# Designing a nanobody against a YtkA-like domain

The target is a YtkA-like domain-containing protein.

Target sequence: MNGQVRWFMPFIILTLLIVGCSEQKQSQSGEMPEMIRVKLMVPDKVSIKKNVALQIQLTQGGQPVNDADHVQFQIWNEQDEPEAPSLEQGMMSSEELEAKGAITAKSAGEGLYEASYTFEQSGVYIVQVHVTAGAMHTMPRTKVTVEE

Starting nanobody, numbered sequentially along the chain: EVQLVESGGGLVQPGGSLRLSCAASGFTLGRYAIAWFRQAPGKEREGVSGINPLDGETYYADSVKGRFTISSDNAKNTVYLQMNSLRPEDTAVYYCARLEISVRGEGTIVFLKYWGKGTLVTVSS

Predicted starting complex, target first:
């Protein structure tokens, strides 16, 4: 009874045993009833020209997510902040984000993903992560104050 | 039951045009953003164009701007993608999807909840 499929079931069981079984029709893009939660672990304040670790923790239903398709950081000065979240940001591919300067994070296990970055100018910056996992693209963000 | 059905794909020569349709059922277009994605063999699925019927906001990937036009007909519950000046690199399976967009704190979540089965577009001499 304990096949390789059971290992994946705990990742989904907390929610999908009740709801997911009723939607067995779409196996290709599958509905995910539990949202992936992102904990941003980026310092509030950093010094100019210092290497900074940009980290996130991914969980779903209380379990680590180690197999996100992409985790990428976008960083911009808040003076250049776009007006409001838009359809455009939610639709960007990993390749399009990379072409616009996004920094790709690597999995470090236990749902942790990390990248390194150095801020070259002082100011207040927005750090927005793009997490793509299956049918979900989530874009939480935070502010970083970069001091001389 | 939420369904999205794509149609209008086919074989076309470079420089040609196709119009794709995405017929939605089980929900009203006016409440949800609808987007076209495409996937070529060996490549990741990428966003092509999207429309938010509430405010008419549209999105186009840089690779298709000026050549593709997205529109909706809310009375027919259908979204269209007009593809002009087609190129071989536009060859892909095209999918339409309903986007779930949620603002949470200072972040935005986009969730691709429902997808069609896709329609093949081949651009070849």
């Amino acid at each position: 009874m304990n096949g390789q499929v059971r290992w994946f079931m705990p990742f989904i069981i907390l929610t999908l045993l009740i709801v997911g079984c009723s939607e067995q029709k779409q196996s290709q893009s599958g509905e995910m009833p539990e949202m992936i939660r992102v904990k941003l672990m980026v310092p509030d304040k950093v010094s100019i020209k210092k290497n900074v670790a940009l980290q996130i923790q991914l969980t779903q239903g209380g379990q680590p997510v180690n197999d996100a398709d992409h985790v990428q950081f976008q960083i911009w000065n808040e003076q250049d902040e776009p007006e409001a979240p838009s359809l455009e940001q939610g639709m960007m591919s990993s390749e399009e984000l990379e072409a616009k300067g996004a920094i790709t994070a690597k999995s470090a296990g236990e749902g942790l993903y990390e990248a390194s970055y150095t801020f070259e100018q002082s100011g207040v910056y927005i750090v927005q992560v793009h997490v793509t996992a299956g049918a979900m693209h989530t874009m939480p963000r935070t502010k970083v104050t970069v001091e001389e | 039951e939420v369904q999205l059905v794509e149609s209008g794909g086919g074989l076309v020569q470079p420089g040609g045009s196709l119009r794709l349709s995405c017929a939605a059922s089980g929900f009203t277009l006016g409440r949800y953003a609808i987007a076209w994605f495409r996937q070529a063999p060996g490549k990741e699925r990428e966003g092509v164009s999207g429309i938010n019927p509430l405010d008419g906001e549209t999105y186009y990937a840089d690779s298709v701007k000026g050549r593709f036009t997205i529109s909706s007909d809310n009375a027919k519950n259908t979204v269209y993608l007009q593809m002009n000046s087609l190129r071989p690199e536009d060859t892909a399976v095209y999918y339409c999807a309903r986007l779930e967009i949620s603002v949470r704190g200072e972040g935005t979540i986009v969730f691709l909840k429902y997808w069609g089965k896709g329609t093949l577009v081949t651009v070849s001499s």

All structures and binding effects described here are computed, and none has been measured.

## The CDR3 loop

Computationally, the binder carrying Gly105→Glu binds more favorably than the starting design. Neither residue keeps a steady contact with the target from this CDR3 position. Elsewhere, binder Glu57 comes to rest against target Leu87, and binder Val110 leaves target Gly90. Replacing a flexible glycine may restrict the loop, but the contacts do not explain the gain. This variant becomes the reference, the best design so far, on which new mutations are made.

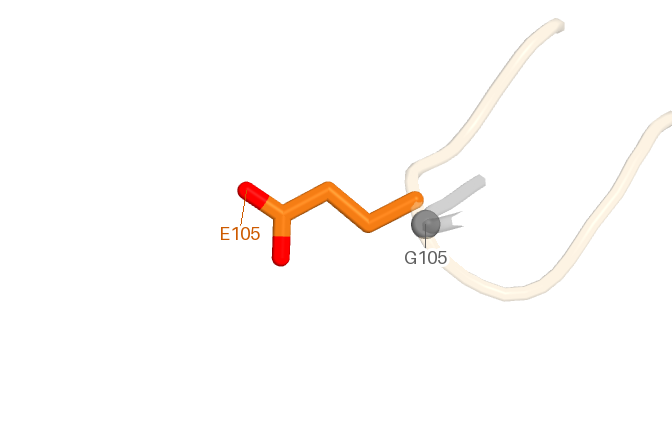
Gly105→Glu, with the old side chain in gray and the new in orange; target residues, blue in the close-ups, are too distant to appear here. Only one of the repeated predictions is pictured each time, with dashes for its possible hydrogen bonds; a bond that most other predictions lack is treated as absent in the text.

With Ile109→Met in place, predicted binding stays level. Both CDR3 side chains lie against target Met35, Met136 and Thr138. In this pose, a branched and an unbranched hydrophobic residue seem to cover the patch equally well. The reference keeps Ile109.

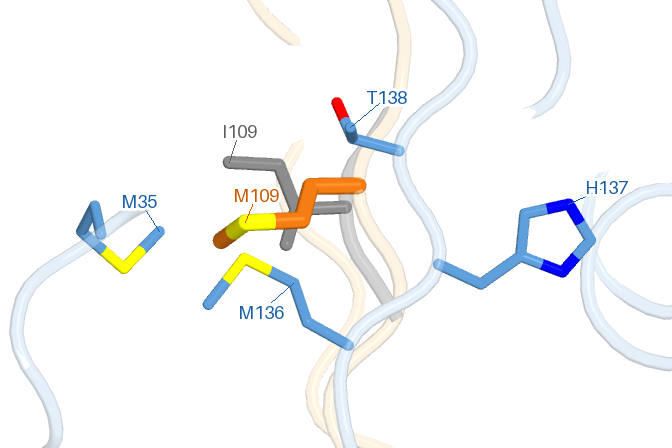
Ile109→Met beside target Met35, Met136, His137 and Thr138.

Leu99→Asp + Ile109→Gly on the binder sends predicted binding far below the reference. In the reference, Leu99 touches target Met91 and Ile109 covers the patch just described, whereas the variant cannot be placed reliably on the target. Putting a charge beside methionine and removing a hydrophobic side chain could each be costly, and the pair does not separate their effects. Both are dropped.

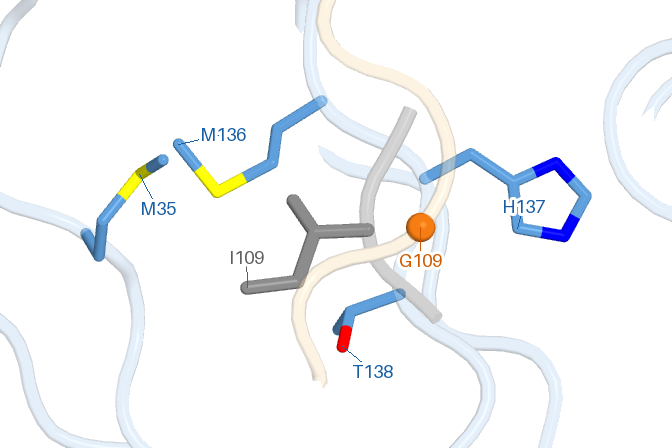
Ile109→Gly, with the variant overlaid on the earlier pose, near target Met35, Met136, His137 and Thr138.

The single mutation Leu99→Tyr brings a predicted decline in binding. Again the pose is too uncertain to assign new contacts. Tyrosine is bulkier than leucine and ends in a polar hydroxyl, so the space beside target Met91 may prefer a compact aliphatic group. Leu99 stays.

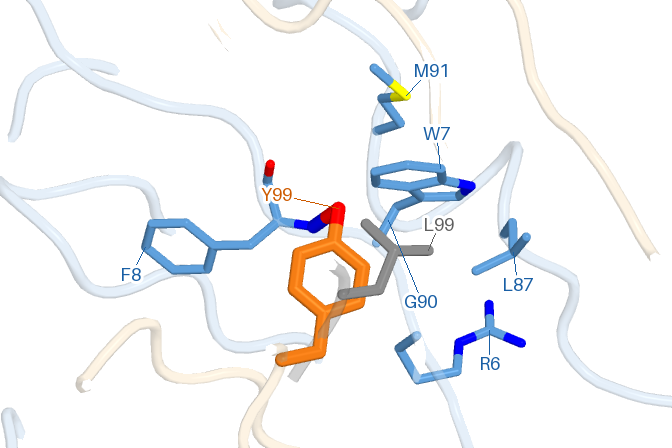
Leu99→Tyr with target Leu87, Gly90 and Met91, along with Arg6, Trp7 and Phe8.

## CDR2 and the end of CDR3

The binder carrying Glu57→Asp is computed to bind comparably to the reference. In CDR2, Glu57 lies against target Pro85 and Leu87. Aspartate keeps the charge but is one methylene shorter, and it only grazes Leu87 as the pose shifts. That packing appears to contribute little, or the shift makes up for it. The mutation is not kept.

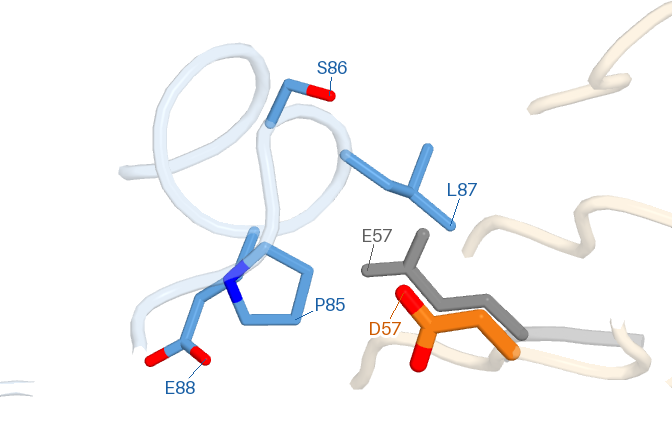
Glu57→Asp near target Pro85, Ser86, Leu87 and Glu88.

With Phe111→Val, modelled binding holds steady. The CDR3 phenylalanine spans target Met32, Pro33, Ala135 and Met136, while valine reaches only Met136. Meanwhile, binder Glu106 gains a backbone hydrogen bond to target Arg141. Either the large ring is dispensable or the new bond offsets its loss. The reference retains Phe111.

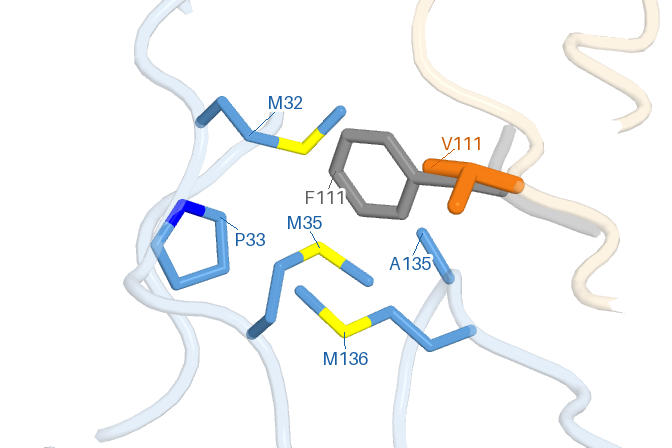
Phe111→Val with target Met32, Pro33, Met35, Ala135 and Met136.

Phe111→Met + Lys113→Thr leaves predicted binding flat against the reference. Binder Met111 settles among target Met32, Met35 and Met136, a chemically similar setting for a flexible, nonpolar chain. Binder Lys113 touches target Glu31 and hydrogen-bonds to the backbone of Gly30, whereas threonine rests on Met32. Binder Val110 also picks up target Gly90 and Met139. These exchanges seem to balance, and the pair is set aside.

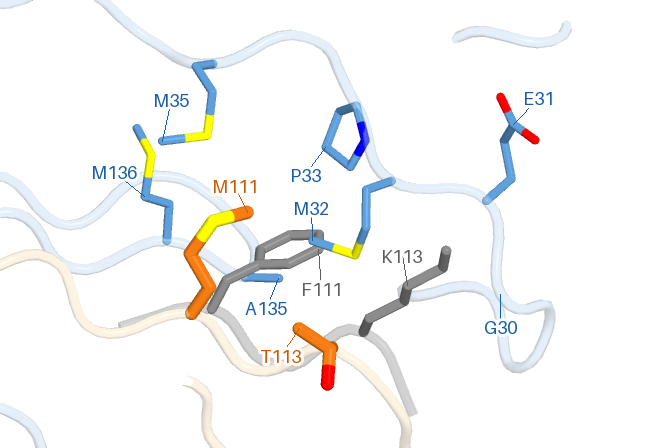
Phe111→Met + Lys113→Thr among target Gly30, Glu31, Met32, Pro33, Met35, Ala135 and Met136.

## The face against the target helix

The change Tyr59→Ser in CDR2 weakens predicted binding. Tyrosine does two jobs here, laying its ring across target Leu87, Glu88 and Met91 and hydrogen-bonding to Glu96. Serine retains only the Glu88 contact.

The pose shifts, and binder Glu44 gains contacts with target Ser93 and Ser94. However, binder Glu57 leaves target Leu87, binder Leu99 leaves target Met91, and binder Asp62 loses a hydrogen bond to target Glu96. A hydroxyl without the ring's reach and surface appears insufficient, so Tyr59 stays.

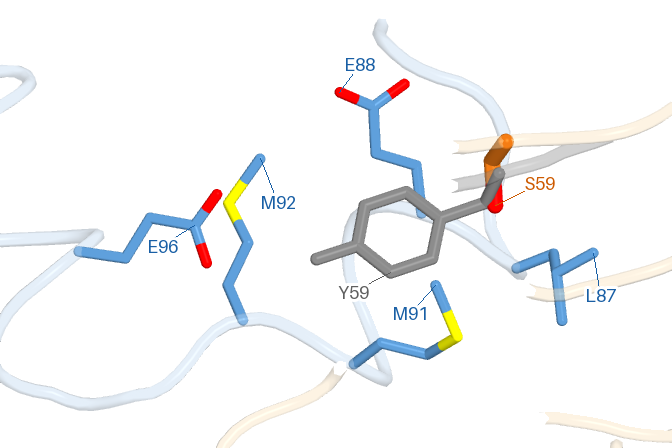
Tyr59→Ser facing target Leu87, Glu88, Met91, Met92 and Glu96.

In the calculations, the binder carrying Ala35→Ile binds far less favorably than the reference. Ala35, in CDR1, touches target Met91, and with isoleucine no dependable pose emerges. A likely explanation is that alanine leaves room for the methionine, while a branched side chain crowds it. A hydrophobic contact does not necessarily benefit from a larger residue. Ala35 is retained.

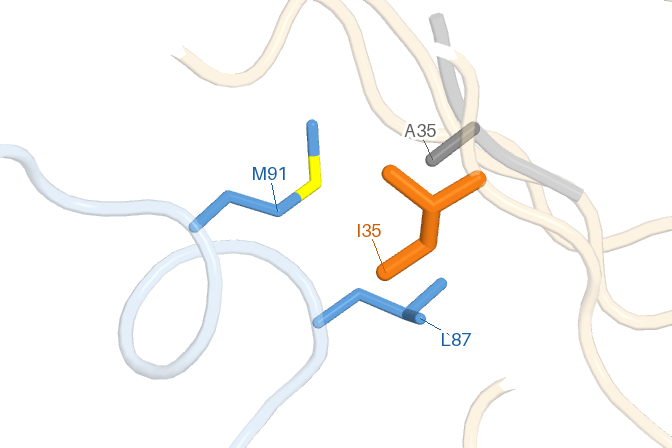
Ala35→Ile next to target Leu87 and Met91.

## CDR3 between the target's strand and helix

With Thr108→Asn in place, predicted binding falls. Both residues form a backbone hydrogen bond with target Met139, but only threonine also packs against it. Farther away, the contacts from binder Leu99 to target Met91 and from binder Asp62 to target Glu96 disappear. Threonine's methyl group probably suits methionine better than a polar amide does, and its branching may help keep the backbone extended. The reference keeps Thr108.

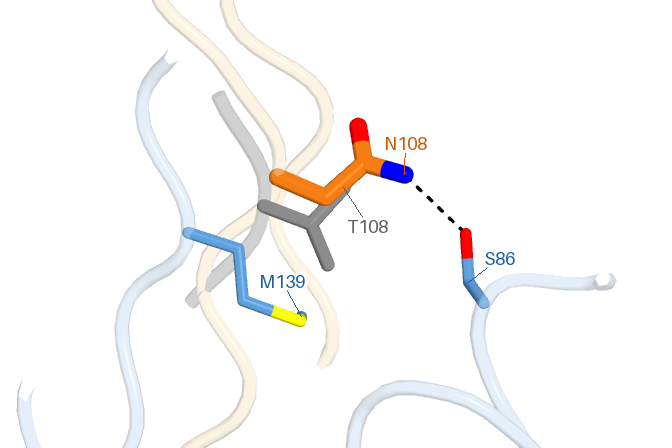
Thr108→Asn near target Ser86 and Met139.

Val110→Thr + Lys113→Thr on the binder raises predicted binding above the reference. Val110 pairs its backbone with target His137. Thr110 instead lies against target Met136 and Thr138 and hydrogen-bonds to Thr138, which suits a side chain with valine's shape and a hydroxyl. Thr113 trades the lysine's contacts at target Gly30 and Glu31 for a backbone hydrogen bond with Ala135, a bond that binder Leu112 makes in the starting design.

The pose shifts, and binder Thr108 gives up its backbone bond to target Met139 and touches Pro140. This suggests that CDR3 has slid along the target strand by one residue. Outside the loop, binder Glu44 gains a bond to the backbone of target Ser94 but nears the like charge of Glu95. Binder Asp62 loses both its bond to target Glu96 and its close approach to that charge.

Lys113→Thr gives no predicted gain alongside Phe111→Met, but neither threonine is tested alone, so the credit belongs to the pair. Both enter the new reference.

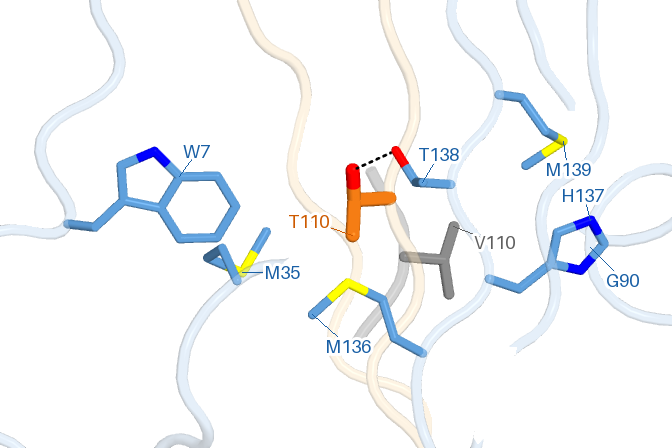
Val110→Thr with target Met35, Gly90, Met136, His137, Thr138 and Met139.

A further change, Leu99→Ile, yields a predicted improvement in binding. Both isomers contact target Met91, and the only other difference is the loss of binder Glu44's bond to the backbone of target Ser94. The contacts therefore do not account for the gain. Isoleucine may fit more snugly while staying compact and nonpolar, unlike the tyrosine and aspartate tried here. Ile99 is carried into the reference.

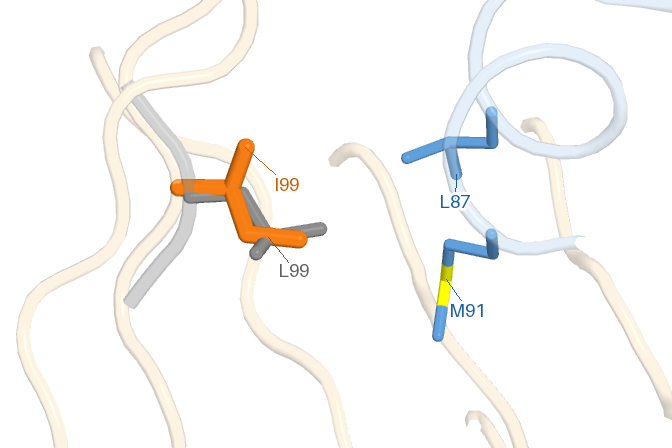
Leu99→Ile beside target Leu87 and Met91.

Computationally, the binder carrying Leu112→Ile compares unfavorably with the reference. Leu112 rests on target Ala135, while isoleucine touches Met35 in a shifted pose. Branching closer to the backbone may disturb how this stretch of CDR3 lies on the target. The same swap can thus have opposite predicted effects at two positions. Leu112 stays.

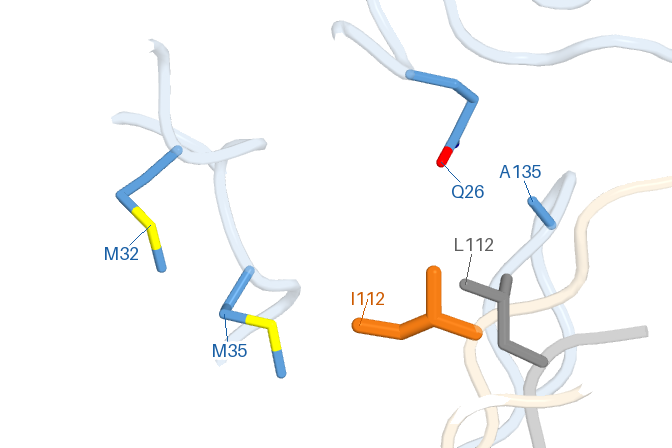
Leu112→Ile near target Gln26, Met32, Met35 and Ala135.

With Ile109→Met + Leu112→Ile, predicted binding drops sharply. In the current reference, Ile109 packs against target Met139 and pairs with its backbone. Methionine moves instead to target Met35 and Thr138, and binder Ile112 forms a backbone bond with target Ala135. Binder Thr110 abandons target Met136 and Thr138 for the backbone of His137, binder Thr108 leaves target Pro140, and binder Tyr114 reaches target Gly30.

The loop appears to have slipped back to its earlier alignment. Because the loss exceeds that from Leu112→Ile alone, Met109 probably adds to it, despite being tolerated in the earlier pose. Neither mutation is kept.

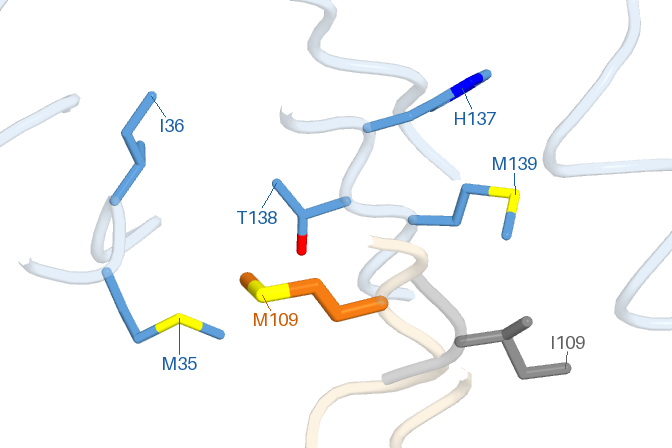
Ile109→Met with target Met35, Ile36, His137, Thr138 and Met139.

Asn52→Asp + Phe111→Met gives no clear change in predicted binding. In CDR2, either residue at position 52 only brushes target Leu87. In this reference, Phe111 faces target Leu87, Gly90 and Met139 and pairs its backbone with His137. Methionine preserves all of this except the Met139 contact.

Binder Ala33 gains target Leu87, and binder Gly47 forms a backbone bond with target Met91. In exchange, binder Glu57 loses its hold on target Leu87 and binder Tyr59 its bond to target Glu96. Gains and losses seem to cancel, and the reference stands.

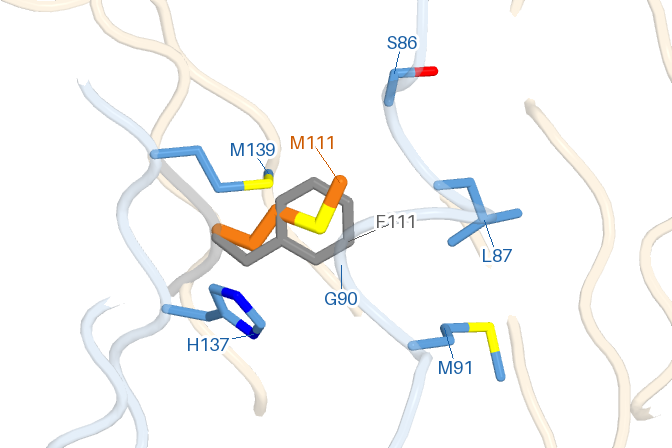
Phe111→Met among target Ser86, Leu87, Gly90, Met91, His137 and Met139.

## The interface as a whole

The best design carries Leu99→Ile + Gly105→Glu + Val110→Thr + Lys113→Thr. It is predicted to bind far better than the starting nanobody, with moderate confidence in the modelled interface.

Its sequence: EVQLVESGGGLVQPGGSLRLSCAASGFTLGRYAIAWFRQAPGKEREGVSGINPLDGETYYADSVKGRFTISSDNAKNTVYLQMNSLRPEDTAVYYCARIEISVREEGTITFLTYWGKGTLVTVSS

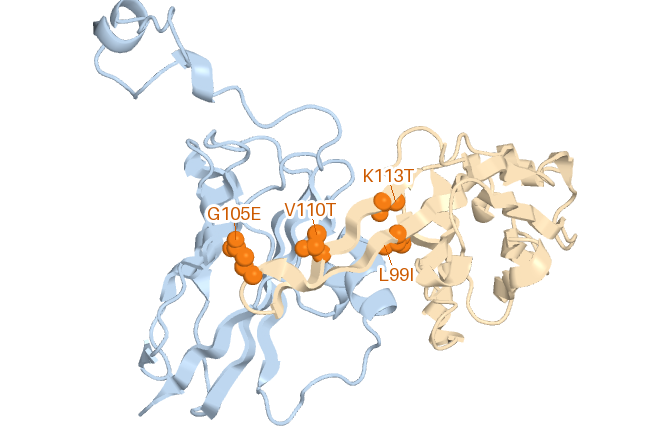
The final complex, with the target in pale blue, the binder in pale orange and the side chains that differ from the start as orange spheres.

The predictions favor a binder that holds two parts of this target. The first is helical and centers on target Met91, which is surrounded by binder Ala35, Phe37, Tyr59 and Ile99. Here the preference is for a small residue at 35, a compact aliphatic one at 99, and a tyrosine at 59 that covers the helix and reaches target Glu96.

The second runs from target Ala135 to Pro140, where CDR3 forms backbone hydrogen bonds through positions 109, 111 and 113. The favored side chains are threonine at 108, isoleucine at 109, leucine at 112, and threonines together at 110 and 113. Position 111 appears tolerant of other hydrophobic residues, and Glu105 is favored without any steady contact.

The predictions argue against added bulk at binder positions 35 and 99, serine at 59, asparagine at 108, and isoleucine at 112, especially with methionine at 109. Aspartate at 99 combined with glycine at 109 is also strongly disfavored. Because CDR3 seems able to slide along the strand, a substitution tolerated in one pose needs checking again in another.